# A nanobody against a Vibrio MutT/nudix protein

The surface covered by this nanobody lies on a MutT/nudix family protein from Vibrio and consists mostly of loops and strands, with a little helix.

Target sequence: MKHLSKAIVVQDGKVLVQETVKSSSGAKVIDFPLGRVSDNESATDAARKLIVESDSNNVQHAATFSGVNEKGGRTYYAIFKADAQVKLKLAQSDMPESTRWVAPKDLPLNDFYAEDIDFIKTHLPQYS

Starting nanobody: EVQLVESGGGLVQAGGSLRLSCVASGITVDDEELAWYRQPPGNERDWVATIDDDTTNYADSVKGRFTVSRDNAKNTLYLQMNSLEPEDTATYYCWDFLDNIWGQGTLVTVSS

Structure prediction before any mutation:
Amino acid sequence: MKHLSKAIVVQDGKVLVQETVKSSSGAKVIDFPLGRVSDNESATDAARKLIVESDSNNVQHAATFSGVNEKGGRTYYAIFKADAQVKLKLAQSDMPESTRWVAPKDLPLNDFYAEDIDFIKTHLPQYS
Amino acid sequence: EVQLVESGGGLVQAGGSLRLSCVASGITVDDEELAWYRQPPGNERDWVATIDDDTTNYADSVKGRFTVSRDNAKNTLYLQMNSLEPEDTATYYCWDFLDNIWGQGTLVTVSS
Repeated sequence: MKHLSKAIVVQDGKVLVQETVKSSSGAKVIDFPLGRVSDNESATDAARKLIVESDSNNVQHAATFSGVNEKGGRTYYAIFKADAQVKLKLAQSDMPESTRWVAPKDLPLNDFYAEDIDFIKTHLPQYS
Repeated sequence: EVQLVESGGGLVQAGGSLRLSCVASGITVDDEELAWYRQPPGNERDWVATIDDDTTNYADSVKGRFTVSRDNAKNTLYLQMNSLEPEDTATYYCWDFLDNIWGQGTLVTVSS
């Protein structure tokens, strides 16, 4: 059973997404930064660790939602509003990853994990 | 600090076998989703195999020839590679998905 948290960073009507690969197949996927929720740690704090701020301004937590995941636990979606440029904690430089800002209506839902689609449709638009 | 160290690469004739090792520290291999990737010379990294709990998955190009396993006592991930072909020539890396940590790689060269 694994409890996971994703950092959802929104700014100016857009969300910051990560182009990466699925661990189980190497297929390309669009995702949000993901980390495990440790014992005695909130899902929101776990997600906050995945954000690297590049300016003096900070992100502010707005809400956290969750759903059942494929690993017998829950995946949490912690939404942060950013008022300055931020960067996500990325893999080492020898792994192909990139980030981009996308309006929620323009998200290519077929390129996301199926479990994330409900969050993207149901909750994300009201915070972007 | 999470670290992964690959070893066991080398030169092998086509049709031969090698076993690669990935020794982990800072994590328990039994608790992690771990994968093998490879980077052929001048190419992108390609997925090879993944182990998560008792579930294993393989790229079509290696299925039936490669086996991923782990030894919890040695905290080590293995890749057994059989029936090697020249196209298997690459630097092989292990990857800890949730910590997003890669090893330094180990070079496998398969000669015809």

Every structure and every effect on binding here is computed rather than measured. Numbering is sequential along each chain and follows no antibody scheme. Residues belong to the binder unless marked as the target's, and "the baseline" means the best design so far.

## The CDR3 loop

Q: The starting design has no reliable placement, so its contacts are unknown. Is it correct to say that W95F/D99E outperforms it?

A: No; predicted binding is on par. The variant cannot be placed reliably either, and the starting design remains the baseline.

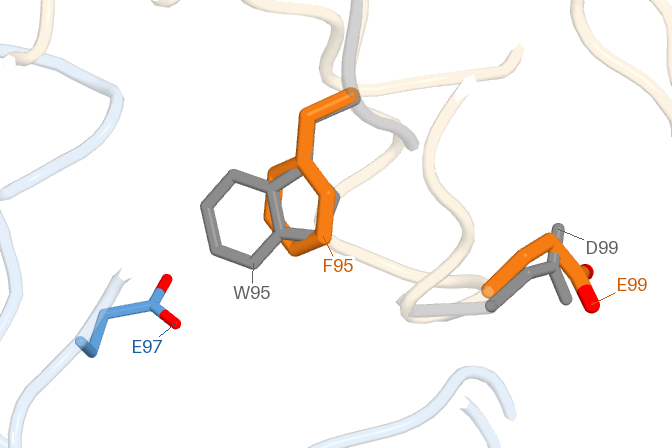
W95F/D99E near target E97, with the old binder laid onto the new pose, old side chains in gray, new ones in orange and target residues in blue. Throughout, dashed lines are the polar contacts of just the one model drawn; the description keeps to bonds found in a majority of the models.

Q: F97 and L98 likewise have no known partners. How does F97K/L98F look for binding?

A: Promising: predicted binding improves, and this becomes the baseline. K97 hydrogen-bonds to target Y113. F98 rests against target K2, L4, L34 and K71, while its backbone hydrogen-bonds to that of target R36. A polar anchor beside a nonpolar one may settle the loop, though neither mutation can take the credit alone.

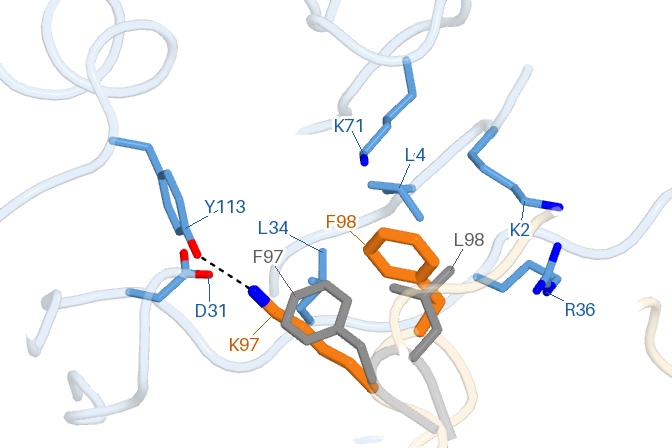
F97K/L98F with target K2, L4, L34, R36, K71 and Y113.

Q: N100 only grazes target A91 and M95. Is N100D likely to strengthen binding?

A: No, it is predicted to weaken it, and the placement becomes uncertain. Aspartate keeps roughly the same shape, so its negative charge may be unwelcome here.

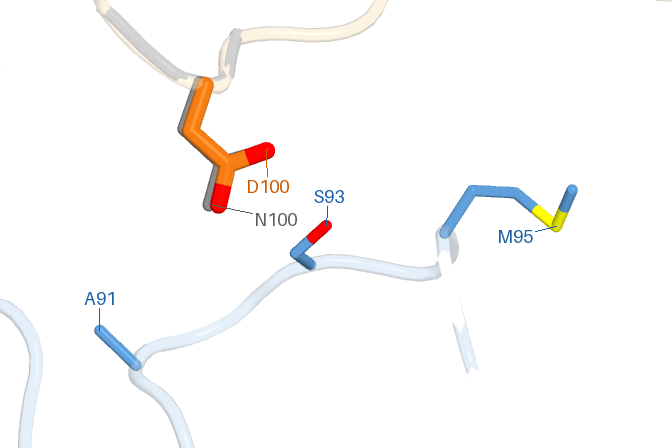
N100D laid onto the earlier design's pose, with target A91, S93 and M95.

Q: W95 brushes target T20, as N100 does target A91 and M95. Is W95S/N100T predicted to improve on the baseline?

A: No, it is a large step backward, with no dependable pose. Losing tryptophan's bulk may unsettle the base of CDR3, but such faint contacts do not explain the drop.

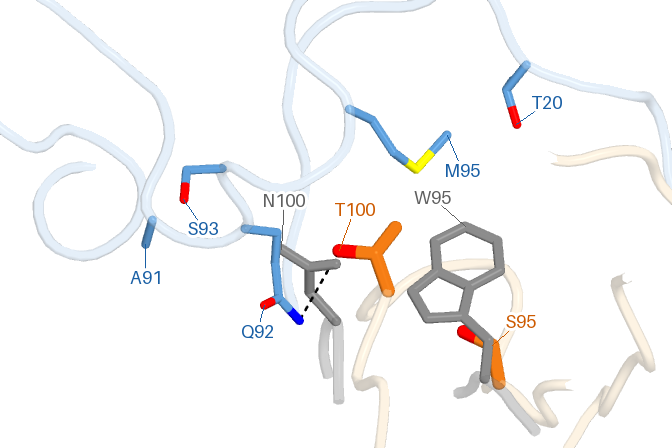
W95S/N100T with target T20, A91, Q92, S93 and M95.

## CDR1 and CDR2

Q: D31 makes a backbone hydrogen bond to target K2, and E32 forms a salt bridge with target R36. D52 bridges to target K71 and hydrogen-bonds to target S23. Does D31N/E32Q/D52N outperform the baseline?

A: No; it is predicted to underperform by a wide margin, and its contacts cannot be assigned. Amides can hydrogen-bond but cannot form salt bridges, which suggests that this basic patch favors negative charge at one or more of these positions.

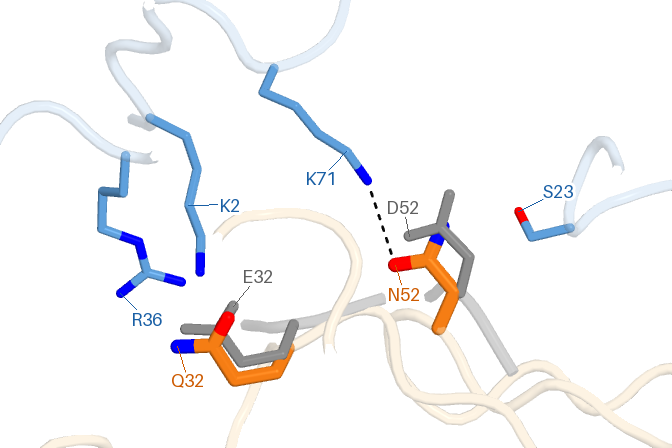
E32Q and D52N with target K2, S23, R36 and K71.

Q: I27 lies just within reach of target R36, the salt-bridge partner of E32. How does I27L/E32Y look for binding?

A: Poor; predicted binding deteriorates and the pose is unresolved. Removing the charge of E32 is again a plausible cause, although that change is not isolated.

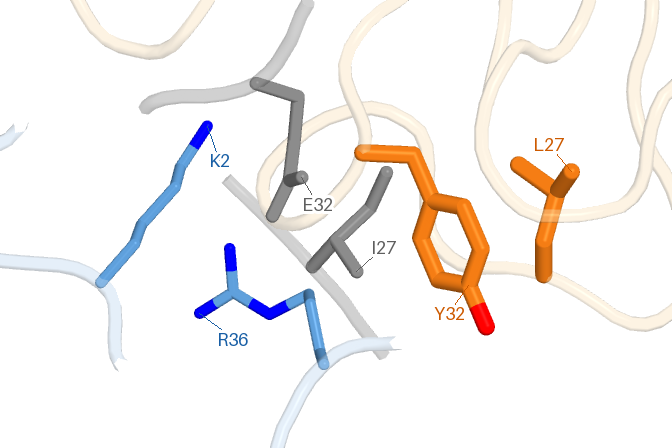
I27L/E32Y with target K2 and R36.

Q: D52 engages target S23 and K71, while N57 hydrogen-bonds to the backbone of target S23 and leans on target S25. Is D52Y/N57P likely to strengthen binding?

A: No, it is predicted to be about neutral, so the baseline stands. Y52 lies against target S23 and K71, and P57 against target S25 and G26. The new packing may offset the lost polar bonds.

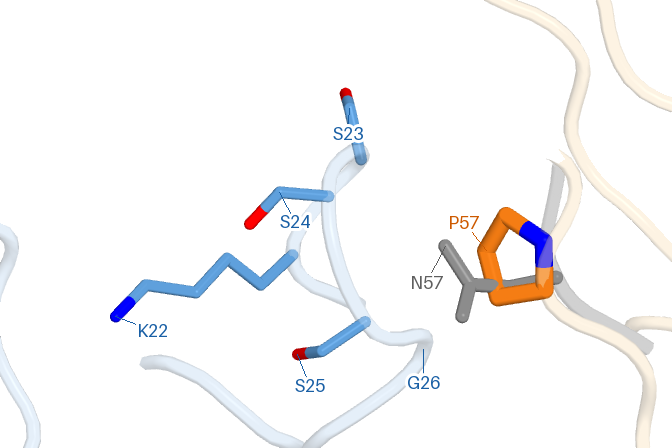
N57P beside the target stretch from K22 to G26.

Q: E33 sits against target S23 and hydrogen-bonds to it. Is E33W predicted to be an improvement?

A: No, a step backward, and no trustworthy placement emerges. Tryptophan may be too bulky beside this serine loop, and it cannot accept a hydrogen bond as glutamate does.

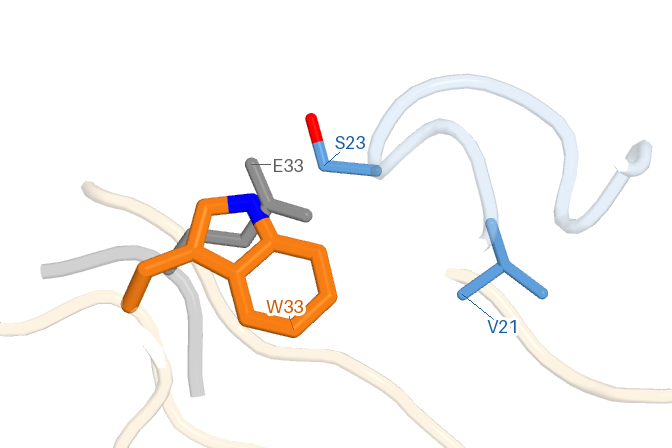
E33W with target V21 and S23.

## CDR3 and its neighbors at the basic patch

Q: F98 contacts target K2, L4, L34 and K71 and the backbone of target R36, whose side chain forms a salt bridge with D99. Is it correct to say that F98N/D99S outperforms the baseline?

A: No; it is predicted to underperform, with an uncertain pose. Small, neutral polar side chains probably replace neither the ring's packing nor the charge pair, and either loss could matter.

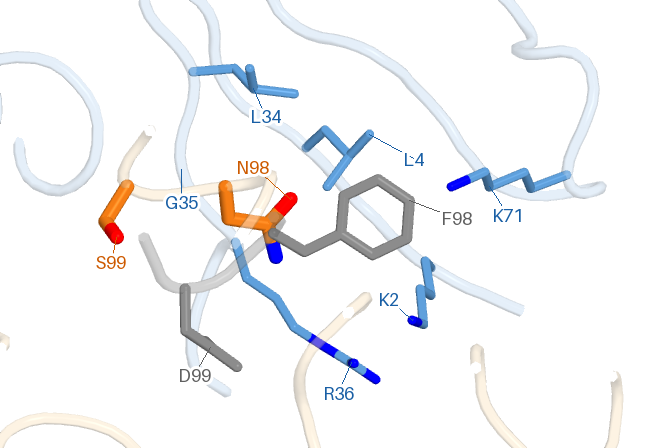
F98N/D99S with target K2, L4, L34, R36 and K71.

Q: How does D99R, which reverses the charge paired with target R36, look for binding?

A: Unremarkable, with predicted binding about unchanged, and it is not kept. The pose shifts, leaving R99 skimming target Q92 and S93. E32 loses its salt bridge with target R36, while E33 gains one with target K71. The D31 backbone bond moves from target K2 to R36, and Y37 replaces W47 against target V21. These exchanges may cancel out.

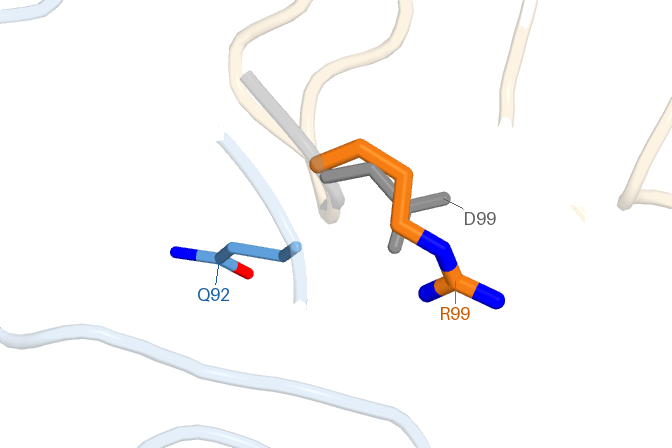
D99R near target Q92, with the old binder laid onto the new pose.

Q: E33 hydrogen-bonds to target S23, and D99 pairs with target R36. Is E33M/D99E likely to strengthen binding?

A: No, it is predicted to weaken it greatly, leaving no reliable pose. As with E33W, losing the carboxylate at 33 may be costly, though the longer acid at 99 could contribute.

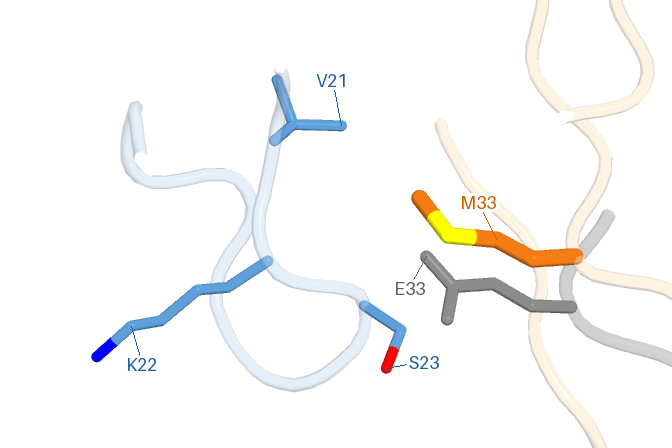
E33M with target V21, K22 and S23.

Q: The ring of F98 lies among target K2, L4, L34 and K71. Is F98D predicted to improve on the baseline?

A: Yes, by a large margin, and it is carried forward. D98 no longer reaches target L34, but keeps the other packing and the backbone bond to target R36. It adds salt bridges with target K2 and K71, and E33 also bridges to that K71. An acid apparently suits these lysines better than a ring does.

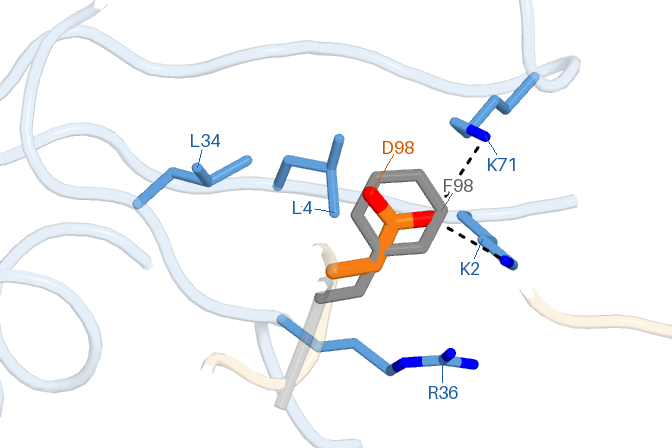
F98D with target K2, L4, L34, R36 and K71.

Q: D98 now pairs with target K2 and K71, D99 pairs with target R36, and N100 rests on target Q92. Does D98L/D99N/N100T outperform this baseline?

A: It does, with far better predicted binding, and becomes the new baseline. L98 nestles against target K2, L4 and R36, keeping the backbone bond. N99 has no steady partner, and T100 makes a backbone hydrogen bond to target Q92.

Elsewhere, D31 gains a backbone bond to target R36, and framework Y37 meets and hydrogen-bonds to target D94. E32 loses a salt bridge with target K2, and W102 leaves target M95. The new hydrogen bonds may reflect a fit that outweighs the lost charge pairs, but no single mutation can be credited.

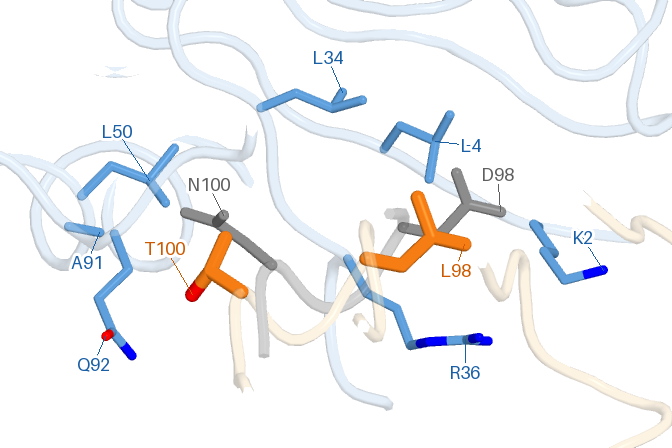
D98L and N100T with target K2, L4, L34, R36 and Q92.

## Contacts across the CDRs

Q: D31 makes backbone hydrogen bonds to target K2 and R36, as T100 does to target Q92. D52 touches target S23 and pairs with target K71. How does D31E/D52A/T100N look for binding?

A: Poor; predicted binding deteriorates sharply. E31 keeps only the bond to target K2, A52 hardly reaches target S23, and N100 grazes target L34, A91 and Q92. Y37 also parts from target D94. Some new packing appears elsewhere, but probably too little to replace the polar contacts.

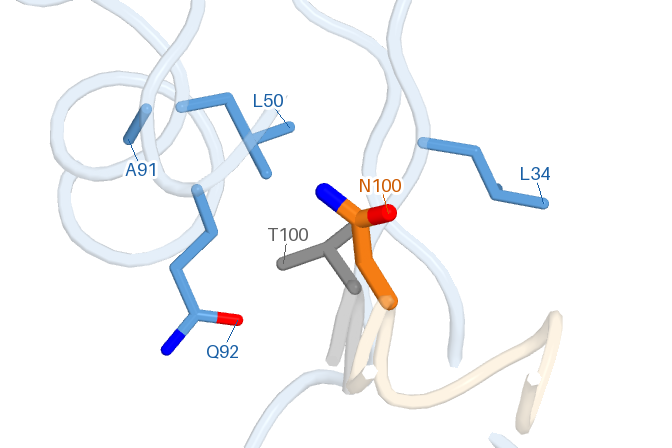
T100N with target L34, L50, A91 and Q92.

Q: L98 sits against target K2, L4 and R36. Is L98F likely to strengthen binding here?

A: No, the prediction is about neutral, and leucine stays. The ring additionally reaches target L34 and K71, and D52 gains a hydrogen bond to target S23. Losses may balance this: D31 gives up its bond to target R36, E33 its bridge to target K71, and T55 its contact with target S24.

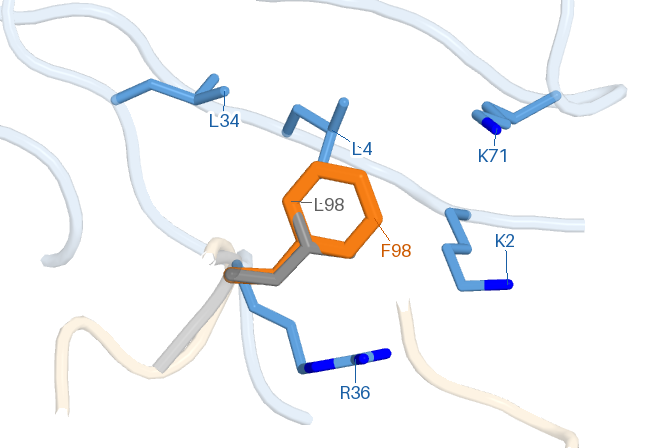
L98F with target K2, L4, L34, R36 and K71.

Q: N57 hydrogen-bonds to the target backbone at S23 and S24 and lies along target S25 and G26. K97 hydrogen-bonds to target T20 and Y113 and the backbone of target V21. Is N57S/K97R predicted to be an improvement?

A: No, a large step backward. The pose shifts, S57 finds no lasting contact, and Y37 loses target D94. R97 touches target Y113 but sits close to the like charge of target K71. Serine may be too short and arginine too broad to reproduce the old bonds; this trial cannot separate the effects.

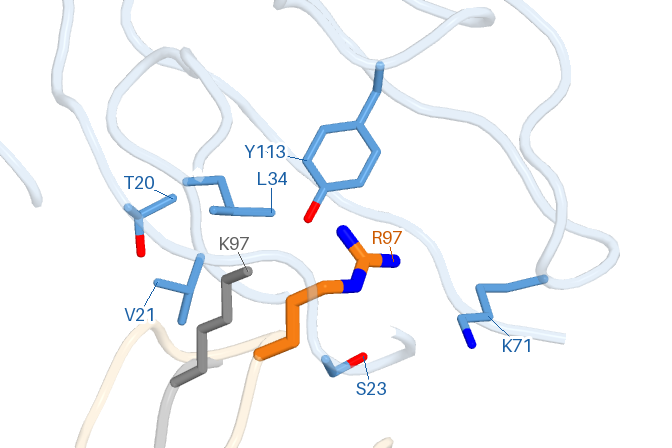
K97R with target T20, V21, K71 and Y113.

## The whole interface

The best design is the one produced by D98L/D99N/N100T. It differs from the start by F97K/D99N/N100T, has a confidently modelled interface and is predicted to bind far better.

Final nanobody: EVQLVESGGGLVQAGGSLRLSCVASGITVDDEELAWYRQPPGNERDWVATIDDDTTNYADSVKGRFTVSRDNAKNTLYLQMNSLEPEDTATYYCWDKLNTIWGQGTLVTVSS

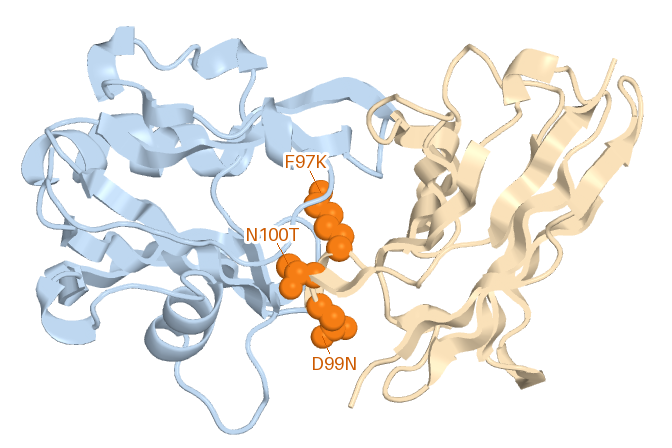
The final complex, with the target in pale blue, the binder in pale orange and side chains that differ from the start as orange spheres.

In CDR3, the predictions favor lysine at 97, reaching target T20, V21 and Y113, and a residue at 98 that packs closely while bonding to the backbone of target R36. Aspartate beats phenylalanine there alongside D99 and N100. Alongside N99 and T100, leucine and phenylalanine are comparable and aspartate is untested. Position 99 needs no salt bridge, and threonine at 100 belongs to the best combination.

Elsewhere, they favor acids at 32, 33 and 52 facing target R36 and K71, and asparagine at 57 along the serine loop, although Y52 with P57 is tolerated. The aromatic Y37, W95 and W102 cover the target loop from Q92 to D94.

The predictions argue against aspartate at 100 and tryptophan at 33. On the less certain evidence of combined mutations, they also discourage neutralizing the CDR1 acids, shrinking W95, D52 or N57, and replacing K97 with arginine.